The target was a DUF7734 domain-containing protein from Cyanophyceae.

Target sequence: MSPLQQLEAYSQQHPQEVLLVSARWLDGANREQEDCVMVFKGFSSSLMHSTAVDPDLPVLPTQAEILTIDRLASPYHPDQPQYLEQNLTWEGFVAQYLNIG

Starting minibinder: SLSPAQKKRLERKLELIARIFRSGDAKPSDFEYLGKRELNEVLELTKDRIAYVKKEYDVNDPETKENLKKLESTKKIIEERLKELQ

Predicted structure:
């Protein structure tokens, strides 16, 4: 299960939260790519790239590195976001919120 | 760093979300560039905003009634767009 799939599962269990996920990867031409992915109620979508028409296609490539995760309270207002936590690492998020009951 | 096109896409999406939150105002053309993933997320955000307004505001207040009317109309627009993509 990919990190993003695990975050989608978390968001299904925490419908009052919106996650903003910063990620990076190298593409086939060794160019650095980045994205911010919004995750809410089991859905995820790219904020920086075009959304794939096929919803079964992954939002992030398998090799994408998650840089930070922000937890926000829903409803999400971009001009006045209500952060619950900011700048979690993937490892910090896992330790605190995943695989714990 | 974002390209000009990526920045414009981000700003357009965030402006739409903010406008729905602030007033509930949207029209069908606002959703034409969004795919199924984005539409489902914005639908759920709209539903949460409706629930929040009903819980935290006086639903008999005329301004609140107008806000809820716009939010419900926007919810229907998103739902119809999703049906078109099925």

Everything said here about structures and binding was computed, not measured.

## Variant 1: I17V, F21Q, R37I

I17V, F21Q and R37I were predicted to weaken binding greatly compared with the start. Originally, the binder's I17 and F21, in helix 1, touched the target's P75–P78 loop, while its R37, in helix 3, hydrogen-bonded to the target backbone at P55 and L57. An isoleucine side chain cannot make those bonds, though no reliable pose emerged to show what went missing.

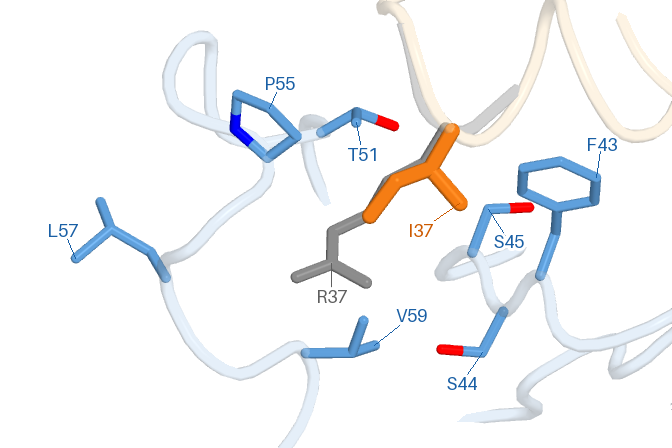
R37I laid onto the earlier pose, with the old side chain gray, the new one orange and target residues, including P55, L57 and V59, blue. Throughout, dashed lines are the polar contacts of just the one model drawn; the text goes by what most predictions agree on, which may be fewer bonds.

## Variant 2: E38S, E41A

The pair E38S and E41A came out far behind in the prediction. These helix 3 glutamates had hydrogen-bonded to target T51 and S45, respectively. The variant could not be placed with confidence; shortening both side chains may have removed too much contact surface.

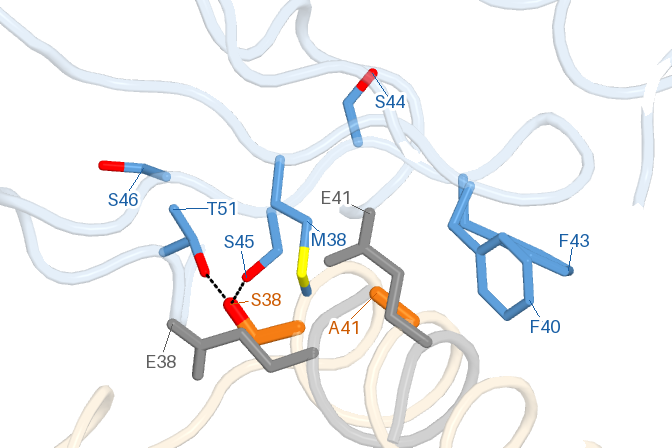
E41A and E38S near target M38, F43, S45 and T51.

## Variant 3: Q6K, F21Y, L45F

Combining Q6K, F21Y and L45F gave a large predicted loss. Binder Q6 had rested against target M48, and binder L45 against target M38 and F40. Added charge or bulk could have disturbed these nonpolar contacts, but without a dependable pose the cause stayed open.

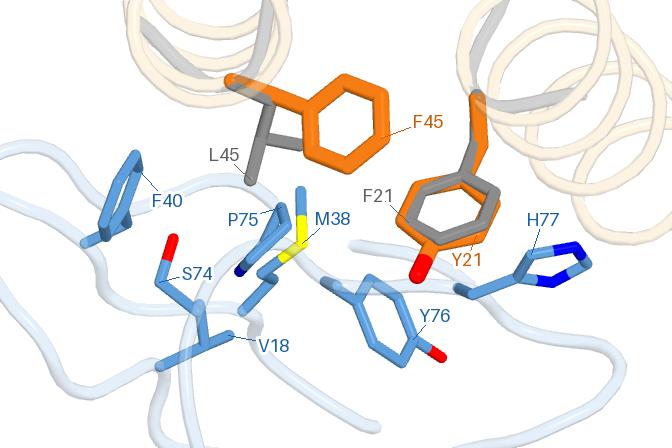
L45F and F21Y laid onto the earlier pose, near target M38, F40, P75 and H77.

## Variant 4: S1Y, R37W

With S1Y and R37W, the design was expected to be a much weaker binder. Binder S1 had made a backbone hydrogen bond to target E34. The new placement was uncertain, but a rigid, neutral tryptophan probably could not reproduce arginine's bonds to the target backbone.

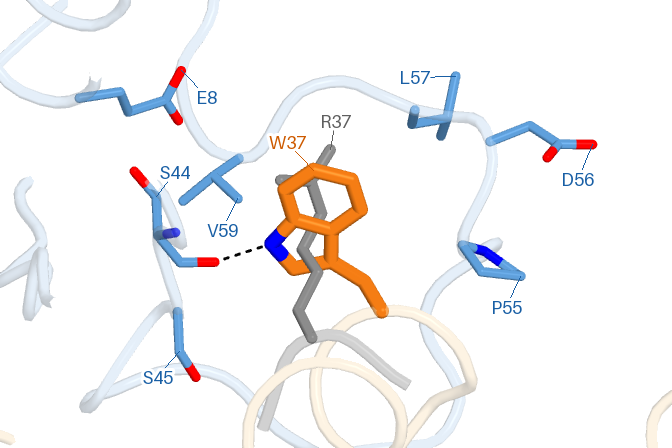
R37W among target E8, S44, P55 and L57.

## Variant 5: F21Y, E38K

F21Y with E38K was predicted to destabilize the complex severely. Lysine reversed the charge of a side chain that had hydrogen-bonded to target T51, and it cannot accept such a bond. That may have mattered, although again no trustworthy pose was available.

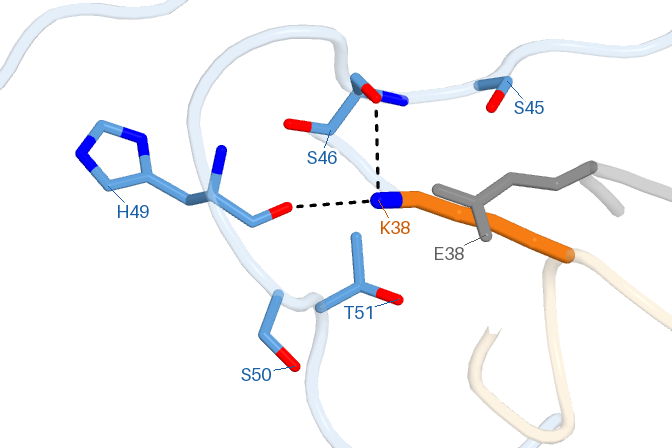
E38K beside target S45, S46 and T51.

## Variant 6: F21Y, E41V

F21Y with E41V was predicted to strengthen binding greatly. Binder Y21 kept the contacts with target P75 and H77 and added Y76. Binder V41 gave up the hydrogen bond to target S45 but stayed against M38, F43 and S44.

A compact hydrophobic residue plausibly suited that largely nonpolar patch better than a carboxylate, which is costly to strip of water. Neither change was tested alone, and both were carried forward in the new running best.

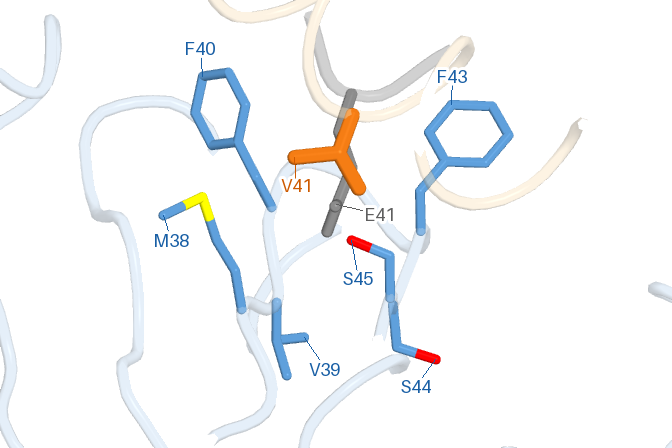
E41V against target M38, F43, S44 and S45.

## Variant 7: R9F, Y21F, E38N

R9F, Y21F and E38N together fell far behind the running best in the prediction. Binder F9 spread across target L47–S50, but F21 lost target Y76, and the binder's K13 lost its bond to the target's H49 backbone. Binder N38 hydrogen-bonded to target T51. The wider nonpolar contact apparently did not offset the losses.

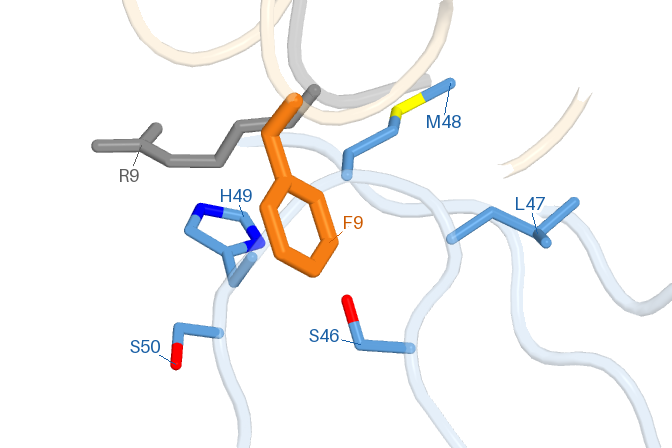
R9F along target L47, M48, H49 and S50.

## Variant 8: L10R, K13L, E38N

The changes L10R, K13L and E38N produced a predicted loss. Binder L13 still touched target L47 but could not replace lysine's hydrogen bonds to the target backbone at S46 and H49. Binder R10 reached target M48, and N38 bonded to target S45, S46 and T51, perhaps compensating in part.

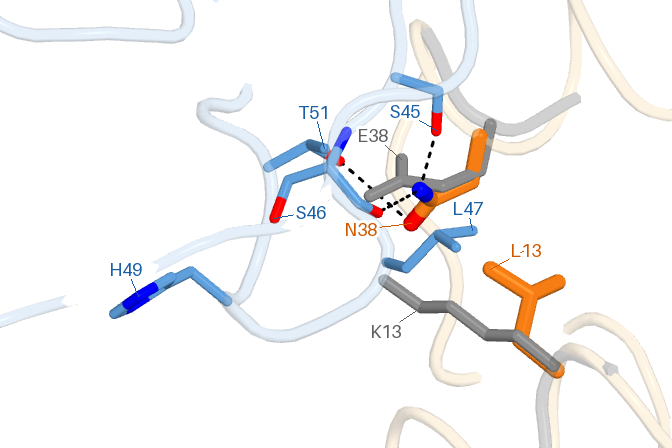
E38N and K13L around target S45, S46, L47 and T51.

## Variant 9: R9D, L45K, D48N

A design carrying R9D, L45K and D48N was expected to be a far weaker binder. It adopted a different pose in which none of the new residues held a lasting target contact. Binder L45 had lain against target F40, a ring that probably favored a hydrophobic partner, though any of the changes could have contributed.

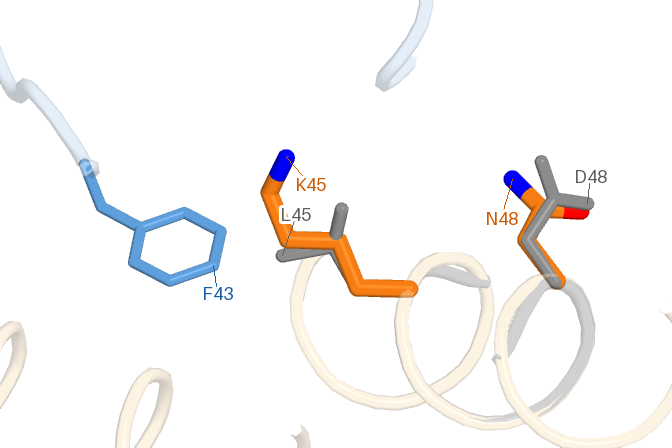
D48N and L45K with target F43, the old binder laid onto the new pose.

## Variant 10: R9F, E38N

R9F and E38N were predicted to destabilize the complex substantially. Their contacts matched those in variant 7, and binder K13 again traded the target's H49 backbone for S45. Since binder Y21 was retained, this pair was sufficient for a large predicted loss.

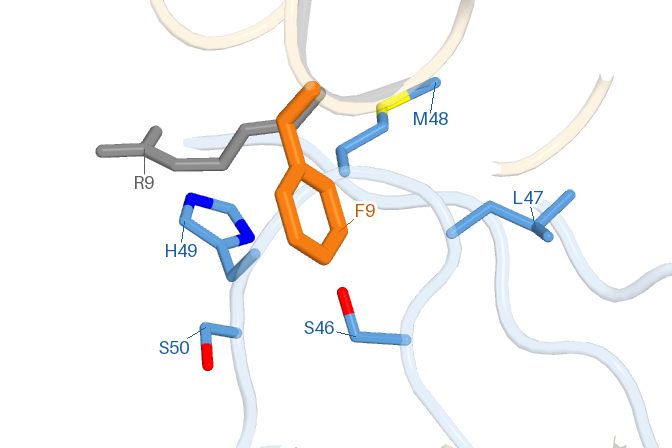
R9F next to target S46 through S50.

## Variant 11: R9F, Y21F

Pairing R9F with Y21F brought a large predicted loss. Binder F9 touched only target S50, and the unchanged binder R37 lost its hydrogen bonds to target S44. Every variant containing R9F had fared badly, suggesting that the target's H49–S50 stretch preferred a flexible, polar arginine.

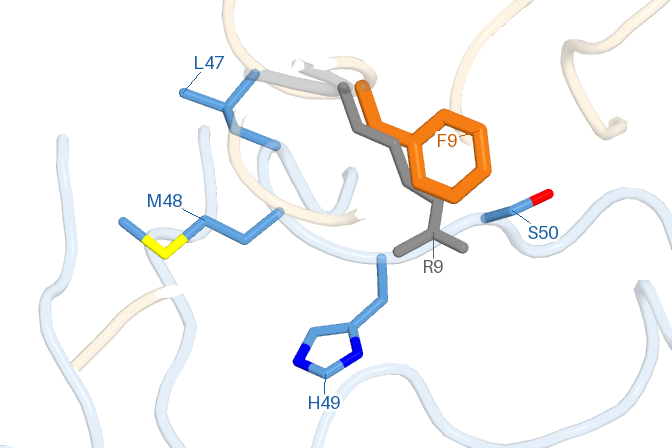
R9F facing target M48, H49 and S50.

## Variant 12: Y21F, R37E

Y21F plus R37E was predicted to weaken binding sharply. In the running best, binder R37 formed a salt bridge with target E8 and bonded to the target backbone at S44, P55 and L57. Of these, glutamate kept only the S44 bond, and it put a negative charge near E8, probably causing repulsion. Binder F21 also lost target Y76.

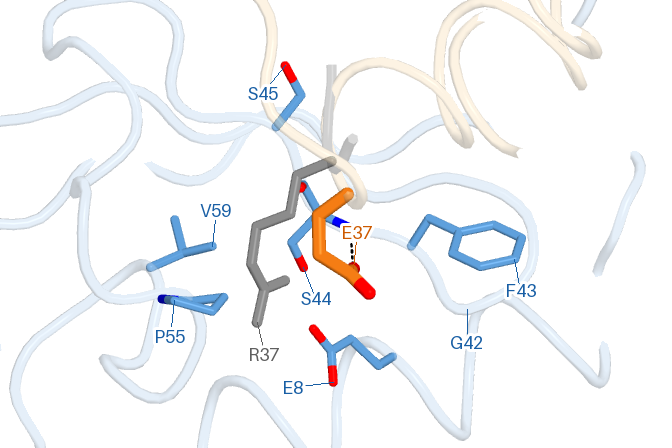
R37E near target E8, F43, S44 and P55.

## Variant 13: L2M, N40H, Y52S

The combination of L2M, N40H and Y52S came out ahead in the prediction. Binder M2, in the N-terminal loop, kept target M48 but left E34. In helix 3, H40 and S52 touched target F43 and P75, respectively, as their predecessors had. Binder R9 gained a hydrogen bond to target S50.

These small differences did not clearly explain the gain. All three changes were carried forward in the new running best.

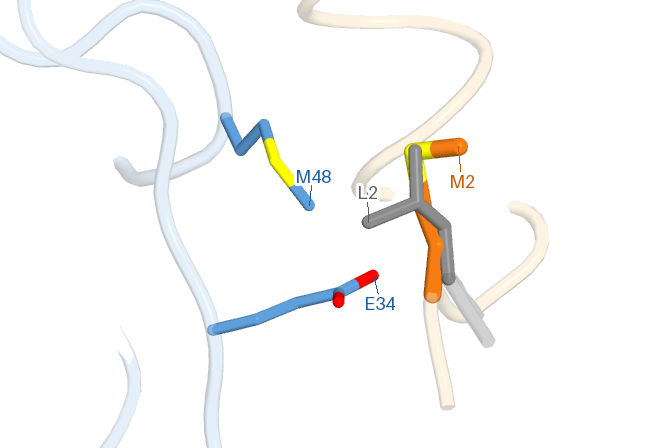
L2M with target E34 and M48.

## Variant 14: R9V, K13R, E44K

R9V, K13R and E44K were predicted to destabilize the complex greatly. The pose shifted, with binder V9 only grazing target L47 and R13 bonding to target S45 and S46. Binder K44 lost steady contact altogether, plausibly because a salt bridge with target K41 had become a pairing of like charges.

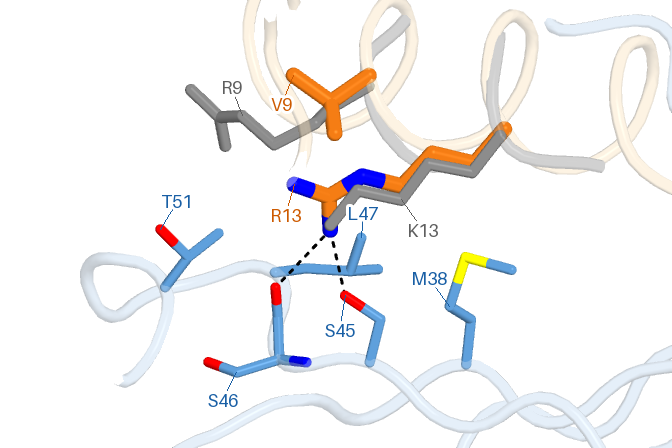
K13R and R9V near target M38, S45, S46 and L47, the old binder laid onto the new pose.

## Variant 15: M2L, Y21F, R37E

With M2L, Y21F and R37E, the design was expected to be a weaker binder. Binder L2 regained target E34, but F21 lost target Y76 and E37 again sat near target E8. The drop was milder than in variant 12, against a different running best, and the contacts did not show why.

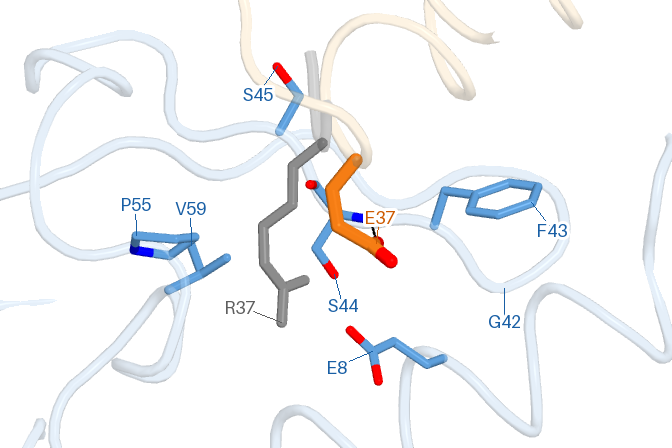
R37E beside target E8, S44 and V59.

## Variant 16: L10M, A18V, D48E

L10M, A18V and D48E led to a large predicted loss. Each added a contact: binder M10 with target M48, V18 with target D79, and E48 with target K41 through a salt bridge. However, binder position 48 lost its hydrogen bond to target S74, and R37 lost its bonds to target E8 and S44. The altered side chains may have nudged the helices out of their best fit.

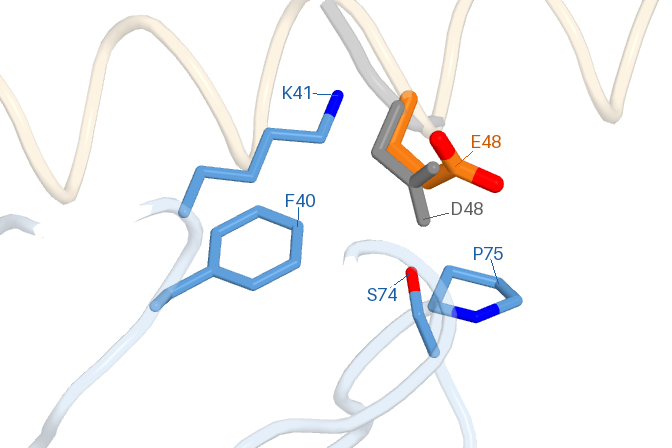
D48E among target F40, K41, S74 and P75.

## Variant 17: Y21F, R37E, D48Q

Together, Y21F, R37E and D48Q came out far behind in the prediction. Binder E37 once more faced the like charge of target E8, and F21 retained only target H77. Binder Q48 preserved the bond to target S74 but left F40, so thinner packing probably compounded the repulsion.

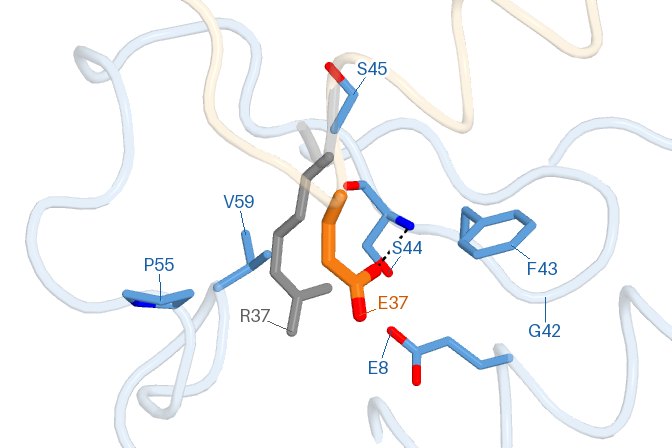
R37E with target E8, S44 and P55.

## Variant 18: Q6H, V41W

Q6H and V41W were predicted to weaken binding greatly. Binder H6 added a hydrogen bond to target H49, and W41 reached target S45 and L47. Meanwhile, the binder's R9 and K13 lost bonds to the target backbone at M48 and H49, and its L14 left target P78. Tryptophan may have been too bulky for the site.

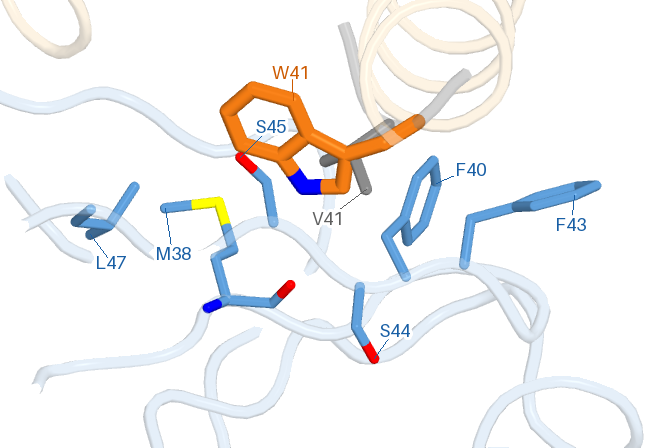
V41W against target M38, F43, S45 and L47.

## The final design

Variant 13 was the overall best. With L2M, F21Y, N40H, E41V and Y52S, it was expected to be a much stronger binder than the start, and its interface was modelled with confidence.

Final sequence: SMSPAQKKRLERKLELIARIYRSGDAKPSDFEYLGKRELHVVLELTKDRIASVKKEYDVNDPETKENLKKLESTKKIIEERLKELQ

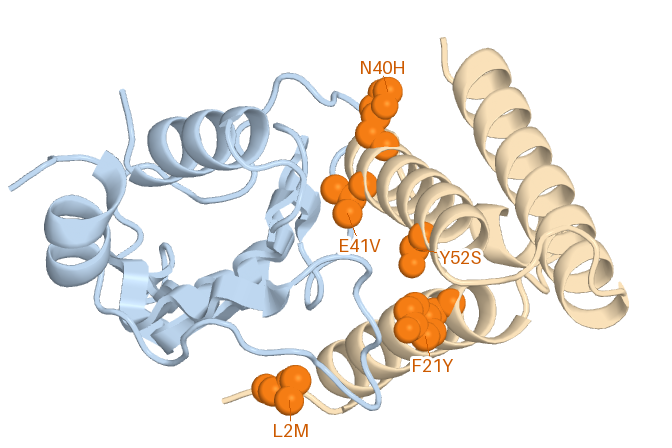
The whole final complex, with the target pale blue, the binder pale orange and side chains that differ from the start as orange spheres.

## What this target wants

In binder helix 3, the predictions favored a compact hydrophobic residue at 41 against target M38 and F43, and leucine at 45 against target F40. Around these they favored matched polar partners: binder R37 for target E8 and the nearby backbone, E38 for target T51, E44 for target K41, and the short D48 for target S74. In helix 1, they favored long hydrogen-bond donors, R9 and K13, along target S46–S50, and tyrosine at 21 against target P75–H77.

The predictions disfavored charge reversals at binder positions 9, 37, 38 and 44, nonpolar replacements at 9, 13 and 37, and tryptophan at 41. Because changes always came in groups, these preferences remained inferences. Extra contacts at a changed residue repeatedly failed to pay off when established hydrogen bonds were lost elsewhere.